The starting design is a 116-residue nanobody that lies against a helical face of bacterial small ribosomal subunit protein bS20. All structures and outcomes here are model predictions, and experiments might show something different.

Target sequence: MANHASALKRHRQSQKRRDRNRAIKSSIRTAIKGAKADIEEGKLAEAKESLRVAERMLAKAASKGVVPKRAARRNVSRLAKKFNSMTKKTKK

Starting nanobody: QLQLVESGGGLVQAGGSMRLSCAASGSVRNRLRGWHRQAPGKQRELVAAINGPFEFEDDSVKGRFTISRDNTKNTVYLQMNSLKVEDTAVYYCARKKFGQRKGNYWGQGTQVTVSS

Predicted structure:
């Protein structure tokens, strides 16, 4: 009877998935924080880069089911609004 | 102080391939790293980036360019295939700064020229 070995394998794989998802969420949070900081400092080129990277990471995580699709869209929208507000001030 | 050194640029025929390297003088673990390019008369644009488990190539180069890394050497690579004349630019590597200082460290740039 192989139920014990199969259960251990499923447990290890489940724990590995949870750890990966936690790492992905942590990376996304850092990327969002970095984008906000670049925007707040008025560094246009850096803010464009950080916004684009955060957007792509959120989209990929939503596609993989690591974050809810609604949450990903909301974060992208909030960052885009903040960026647009910054470019209007810089432009005058 | 972190230094970024690009290498691998030069002249290449259209349709050809080239690999750029960006070596960092210190640890770059878990930091956003990327490649940008600036053609004459154009703004610097993001080409590719890597951040933890995420790799990204801009749509304009997707399928032709691939970013990768070797963390044991603190090096990021850009493999460029099927090169076009419009890929001609100075290529810069970048890495996100630590702590309260925001923005990027930038390399000095390496010229890539694609001739027809």
């Amino acid at each position: 009877m192989a139920n014990h070995a199969s259960a251990l394998k499923r447990h290890r794989q489940s724990q590995k998935r949870r750890d990966r998802n936690r790492a992905i969420k942590s990376s996304i949070r850092t990327a969002i924080k970095g984008a906000k900081a670049d925007i707040e400092e008025g560094k246009l080129a850096e803010a464009k880069e950080s916004l684009r990277v955060a957007e792509r990471m959120l989209a990929k995580a939503a596609s993989k089911g690591v974050v809810p699709k609604r949450a990903a869209r909301r974060n992208v929208s909030r960052l885009a609004k903040k960026f647009n507000s910054m470019t209007k001030k810089t432009k005058k | 102080q972190l230094q970024l050194v690009e290498s691998g640029g030069g002249l290449v025929q259209a349709g050809g391939s080239m690999r750029l390297s960006c070596a960092a003088s210190g640890s770059v673990r878990n930091r956003l790293r990327g490649w940008h390019r600036q053609a004459p008369g154009k703004q610097r644009e993001l080409v590719a980036a890597i951040n933890g488990p995420f790799e990204f190539e801009d749509d304009s180069v997707k399928g032709r360019f691939t970013i990768s890394r070797d963390n044991t050497k603190n090096t990021v690579y850009l493999q460029m295939n099927s090169l076009k004349v419009e890929d001609t630019a100075v290529y810069y590597c970048a890495r996100k700064k630590f702590g309260q200082r925001k923005g990027n460290y930038w390399g000095q740039g390496t010229q890539v020229t694609v001739s027809s």

Numbering is sequential along each chain, with no antibody scheme. The binder's CDR2 covers the target's Ile24 and Met57, CDR1 meets Val53, and CDR3 reaches Asp38 and Glu41. From the framework, His36 hydrogen-bonds to target Glu49, and Asp59 pairs with target Arg56.

The first round makes Leu32Ile in CDR1, where the leucine rests on target Val53. The variant scores below the start and has no reliable pose. Branching nearer the backbone may fit this spot poorly.

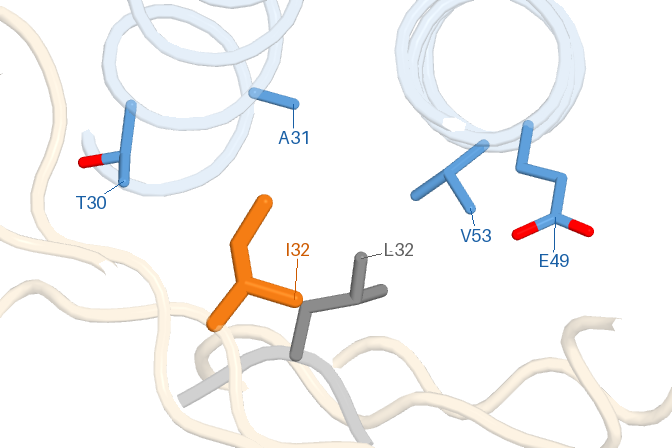
Leu32Ile near target Thr30 and Val53, with the old side chain gray, the new one orange and target residues blue. Here and below, any dashes link polar atoms that lie close in one sampled model; the discussion ignores those that don't recur across predictions.

Phe54Trp enlarges a CDR2 ring lying against target Ile24, Met57 and Lys60, while Asn104Ile replaces a CDR3 residue that grazes target Glu46 and Glu49. Predicted affinity is lower. The model cannot place the binder with confidence; tryptophan may be too bulky, but either mutation could be responsible.

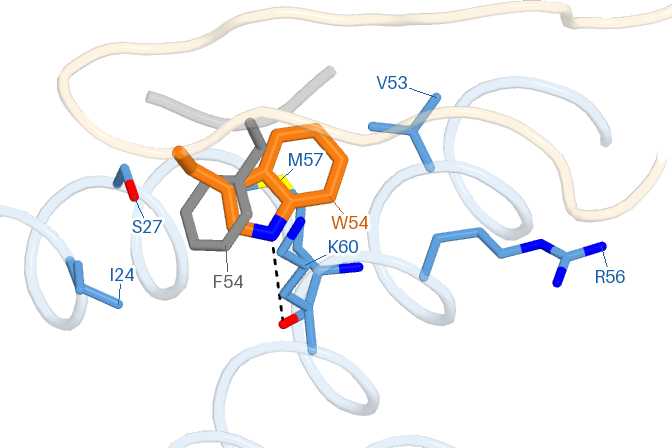
Phe54Trp among target Ile24, Met57 and Lys60.

Leu32His alters the contact with target Val53, and Lys102Tyr replaces a CDR3 lysine that touches target Ala37 and Glu41 and has a backbone hydrogen bond to Lys43. The pair is expected to hurt. No clear pose emerges, perhaps because histidine is too polar beside valine or the lysine's charge is missed.

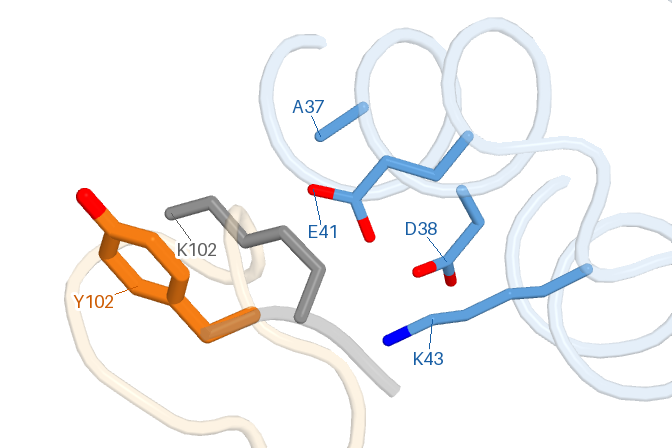
Lys102Tyr beside target Ala37, Glu41 and Lys43.

Asn104Lys changes only the residue grazing target Glu46 and Glu49. It is predicted to diminish binding. The pose is uncertain, so contacts cannot explain why a positive charge near these acids does not help.

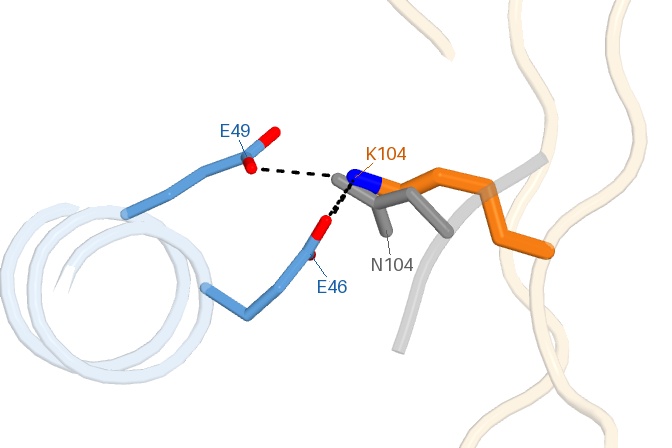
Asn104Lys near target Glu46 and Glu49.

Asn51Gly removes a CDR2 side chain from target Met57, alongside Lys102His at the contact with target Ala37 and Glu41. By the model, this variant is less likely to bind. It finds no settled placement, possibly because glycine gives up packing and loosens the loop, though the histidine may contribute.

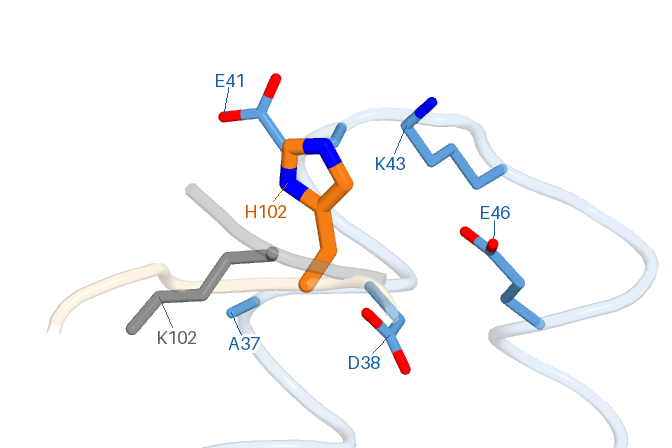
Lys102His beside target Ala37, Asp38 and Glu41.

Lys96Tyr replaces a CDR3 lysine that forms a salt bridge with target Asp38 and a hydrogen bond with Ser50, and Lys102Glu reverses the charge beside target Glu41. Predicted affinity is about the same, and the start remains the running best. In a shifted pose, Tyr96 takes over target Val53 from Leu32, and Glu102 has no stable partner. A new salt bridge from binder Arg44 to target Glu49 may offset the losses.

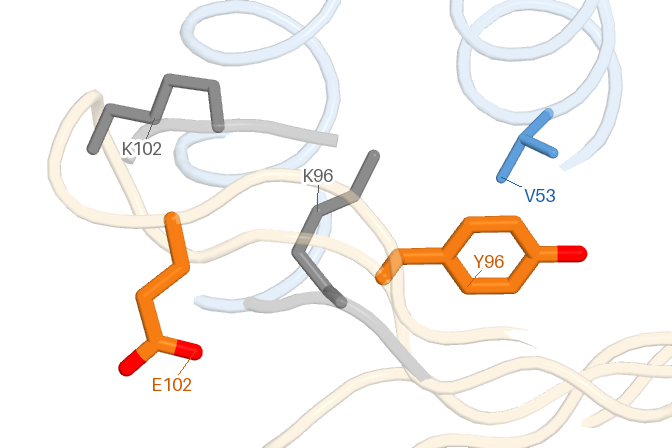
Lys96Tyr and Lys102Glu with target Val53, the old binder overlaid on the new pose.

Pro53Glu and Phe56Arg put charges into CDR2 where the old residues lean on target Ile24 and Arg56, respectively. The result scores below the running best, with no dependable pose. An acid beside isoleucine and one arginine facing another are both plausible causes.

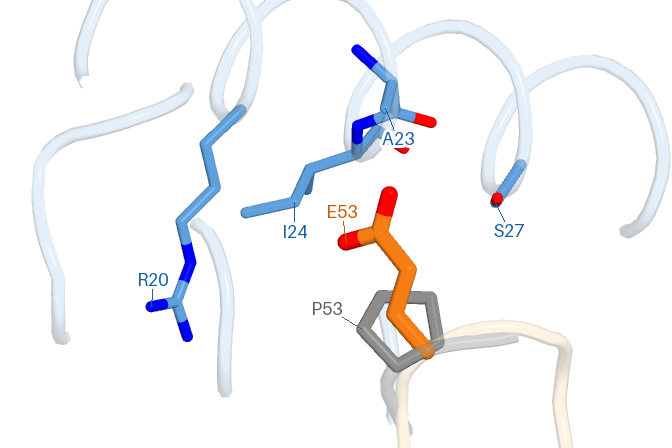
Pro53Glu, overlaid on the earlier pose, near target Ala23 and Ile24.

Phe54Leu exchanges the ring against target Ile24, Met57 and Lys60 for a smaller, branched side chain. It is predicted to boost binding and becomes the running best. Leu54 keeps those partners and adds target Ile28 and Lys64, while binder Asn51 gains hydrogen bonds to target Ser27 and Phe56 reaches target Met57. Leucine probably lets the whole loop seat more closely than an aromatic ring allows.

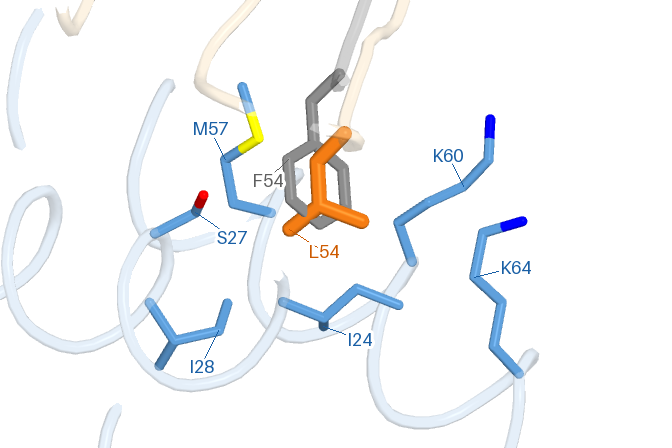
Phe54Leu among target Ile24, Ile28, Met57 and Lys64.

Asn51His changes the residue now against target Ser27 and Met57, and Gln100Lys changes a CDR3 position with no lasting contact. Predicted affinity is higher, so both are carried forward. His51 keeps a hydrogen bond to Ser27 and extends to target Thr30. Binder Asp58 pairs with target Arg56 and Phe98 meets target Ala31, although Lys102 leaves target Glu41. Lys100 still has no steady partner, but the round does not separate the two mutations.

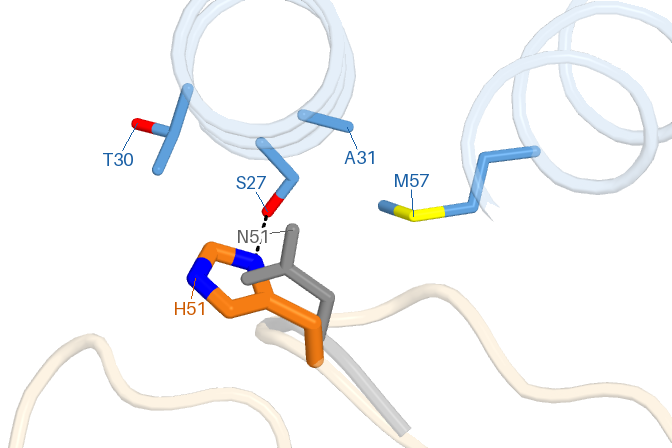
Asn51His beside target Ser27, Thr30 and Met57.

Gly99His adds a side chain where CDR3 skims target Gly34 and Ala37. It scores level with the running best and is not kept. Histidine skims the same residues, apparently adding little.

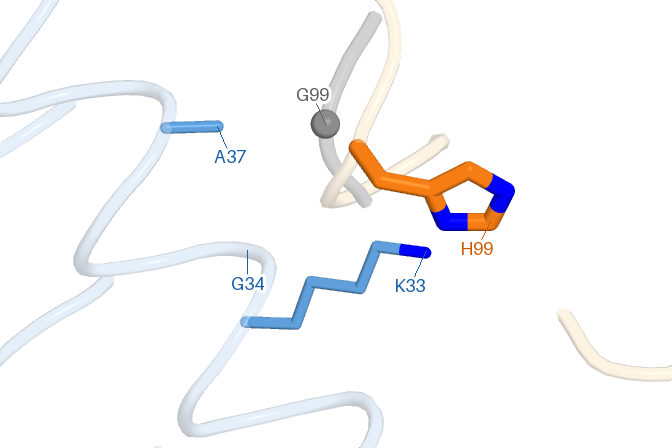
Gly99His near target Gly34 and Ala37.

Gly99Leu changes that same glycine, together with Leu32Pro at the contact with target Val53. Predicted affinity is far lower. Leu99 reaches target Lys33, but Pro32 only brushes target Thr30, and His51 loses its hydrogen bond to target Ser27. Proline may both remove useful packing and distort CDR1.

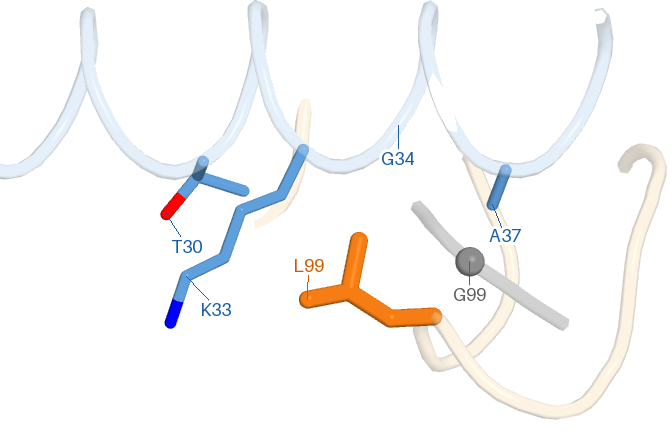
Gly99Leu near target Lys33, Gly34 and Ala37.

Leu32Lys puts a charge at the contact with target Val53, and Arg101His replaces a CDR3 arginine lying against target Glu41. Together they are expected to hurt badly. The model settles on no pose. Burying a lysine would be costly, and every variant lacking Leu32 has fallen behind.

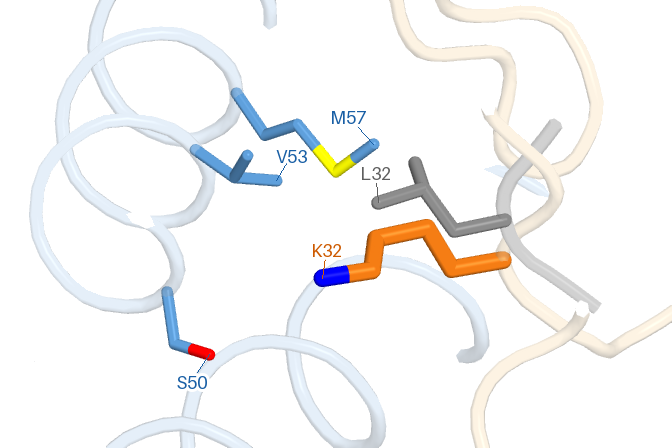
Leu32Lys beside target Ser50, Val53 and Met57.

Pro53Gly removes a ring from target Ala23 and Ile24, while Arg101Asn shortens the residue on target Glu41. This pair scores below the running best. Gly53 makes only glancing contact, Asn101 has no steady partner, and His51 again loses its bond to target Ser27. The proline may brace CDR2 as well as cover nonpolar surface.

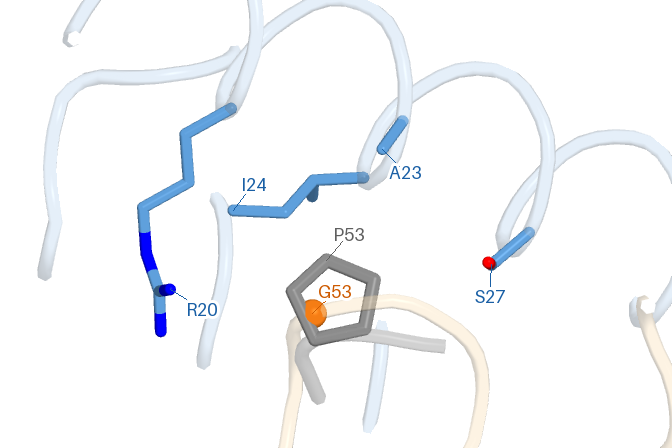
Pro53Gly near target Ala23, Ile24 and Ser27.

Phe56Trp enlarges the ring on target Val53, Arg56 and Met57, and Phe98Gln replaces the CDR3 ring on target Thr30, Ala31, Gly34 and Val53. The model finds this variant much less likely to bind and gives no trustworthy pose. Crowding at binder position 56, lost packing at 98, or both could be the cause.

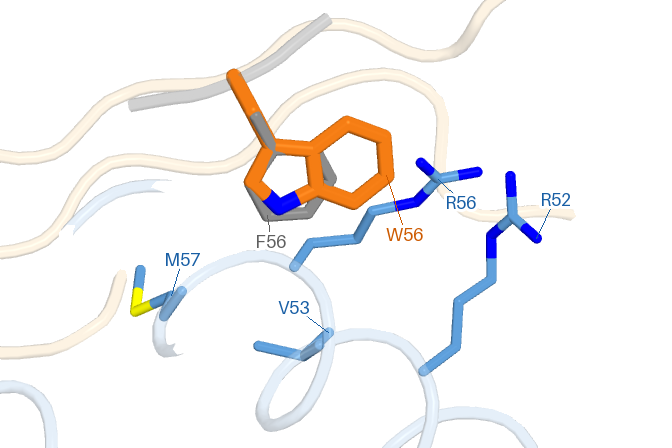
Phe56Trp beside target Val53, Arg56 and Met57.

Pro53Asn changes the contact with target Ala23 and Ile24, and Glu55Lys reverses the CDR2 charge paired with target Lys60. They are predicted to diminish binding sharply. The placement is unresolved, but trading a salt bridge for repulsion likely compounds the loss of proline.

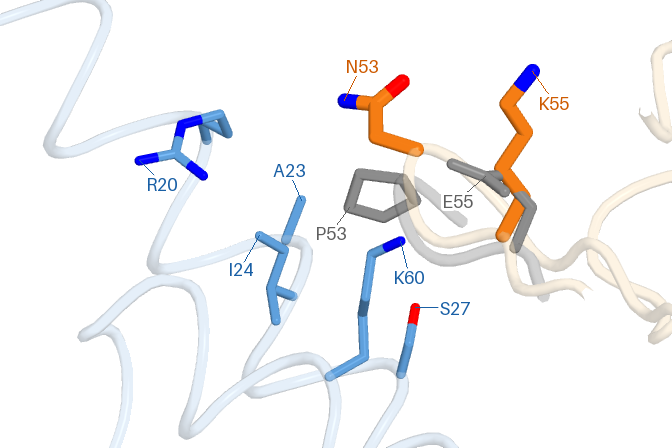
Pro53Asn and Glu55Lys with target Ala23, Ile24 and Lys60.

Pro53Ala trims the same proline, and Phe98Asn replaces the ring spanning target Thr30 to Gly34. The variant scores far below the running best. Ala53 still touches target Ile24, but Asn98 holds no contact, and binder His36 loses its hydrogen bond to target Glu49. New packing elsewhere apparently cannot make up the difference.

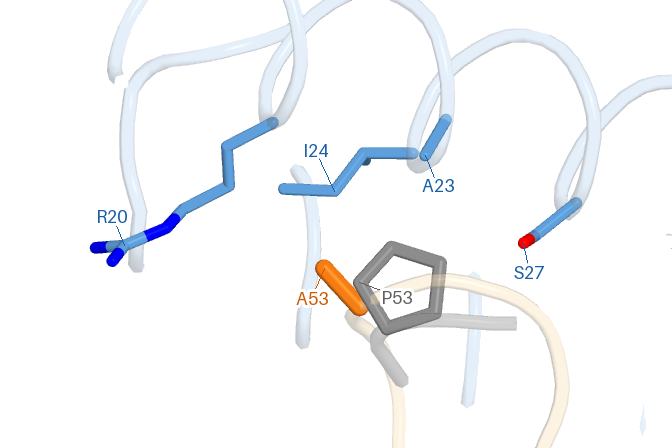
Pro53Ala near target Ala23 and Ile24.

Phe56Glu swaps the ring on target Val53, Arg56 and Met57 for an acid. Predicted affinity is much lower, and no convincing pose remains. Despite the nearby arginine, this site seems to need a nonpolar side chain.

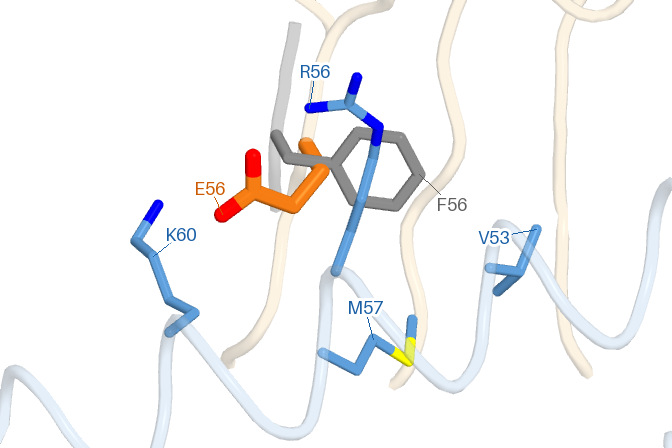
Phe56Glu among target Val53, Arg56 and Met57.

Phe56Val puts a small hydrophobic residue at that same site, while Gly52Arg replaces a CDR2 glycine that just reaches target Ser27. The pair is predicted to boost binding greatly and becomes the running best. The pose shifts: binder Arg52 makes a backbone hydrogen bond to Ser27, and Val56 lies against target Arg56, Met57 and Lys60. Framework Gln43 bonds to target Lys48, and His36 and Arg44 press on target Glu49, while some CDR2 contacts lapse. Valine's compactness may permit this seating, though neither mutation is tested alone.

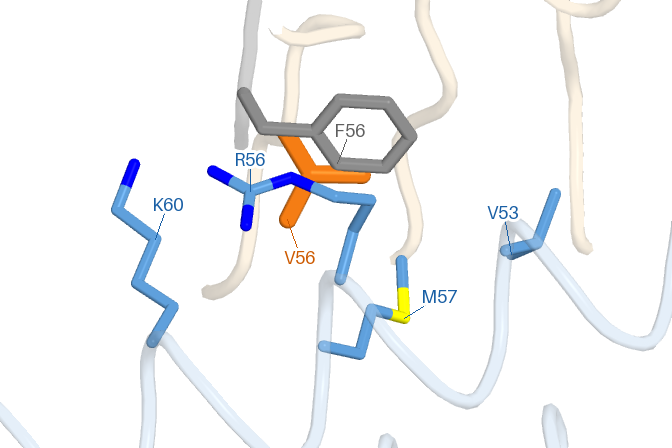
Phe56Val among target Arg56, Met57 and Lys60.

Phe98Thr removes the ring now on target Thr30, Lys33 and Gly34, and Asn104Ser shortens a residue now hydrogen-bonded to target Asp38. Predicted binding is essentially unchanged, and neither is kept. Thr98 loses steady contact and Ser104 only grazes target Glu46. New contacts from binder Leu32 to target Met57 and from Lys102 to target Ala37 and Glu40 may compensate.

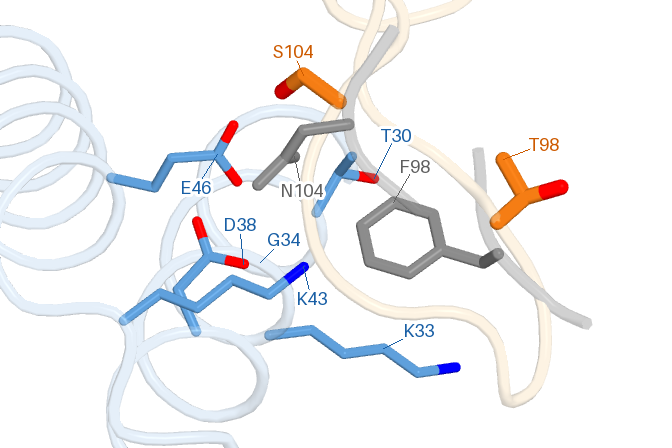
Phe98Thr and Asn104Ser with target Thr30, Gly34, Asp38 and Glu46.

The best design overall carries Asn51His, Gly52Arg, Phe54Leu, Phe56Val and Gln100Lys. It scores far above the start, with a confidently modelled interface.

Final nanobody: QLQLVESGGGLVQAGGSMRLSCAASGSVRNRLRGWHRQAPGKQRELVAAIHRPLEVEDDSVKGRFTISRDNTKNTVYLQMNSLKVEDTAVYYCARKKFGKRKGNYWGQGTQVTVSS

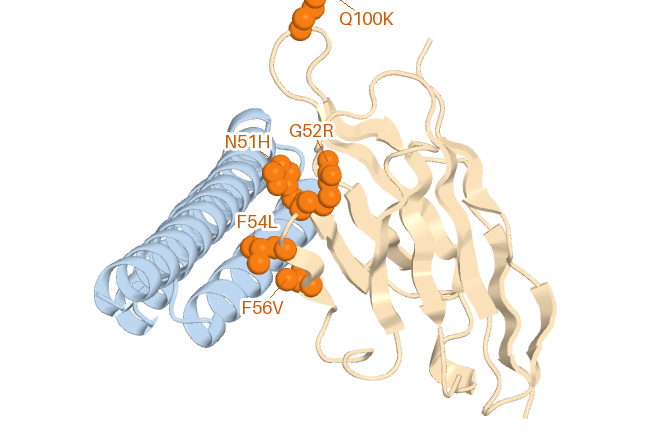
The final complex, with the target pale blue, the binder pale orange and side chains that differ from the start as orange spheres.

The predictions favor a binder that covers the target's Ile24, Val53 and Met57 with modestly sized nonpolar side chains: leucine at binder positions 32 and 54, proline at 53 and valine at 56. Beside these, His51 and Arg52 hydrogen-bond to target Ser27. Complementary charges surround this core, with binder Asp58 and Asp59 facing the target's Arg52 and Arg56, and binder Arg44, Lys96 and Lys102 meeting target Glu49, Asp38 and Glu41, respectively.

CDR3 appears more tolerant, since some variants at 96, 98, 99, 102 and 104 hold level, though others involving those positions fall behind. The predictions argue against replacing binder Leu32 or putting a charge at 56. On the evidence of paired mutations only, they also disfavor losing Pro53 or Arg101, reversing the charge of Glu55, and placing tryptophan at 54 or 56.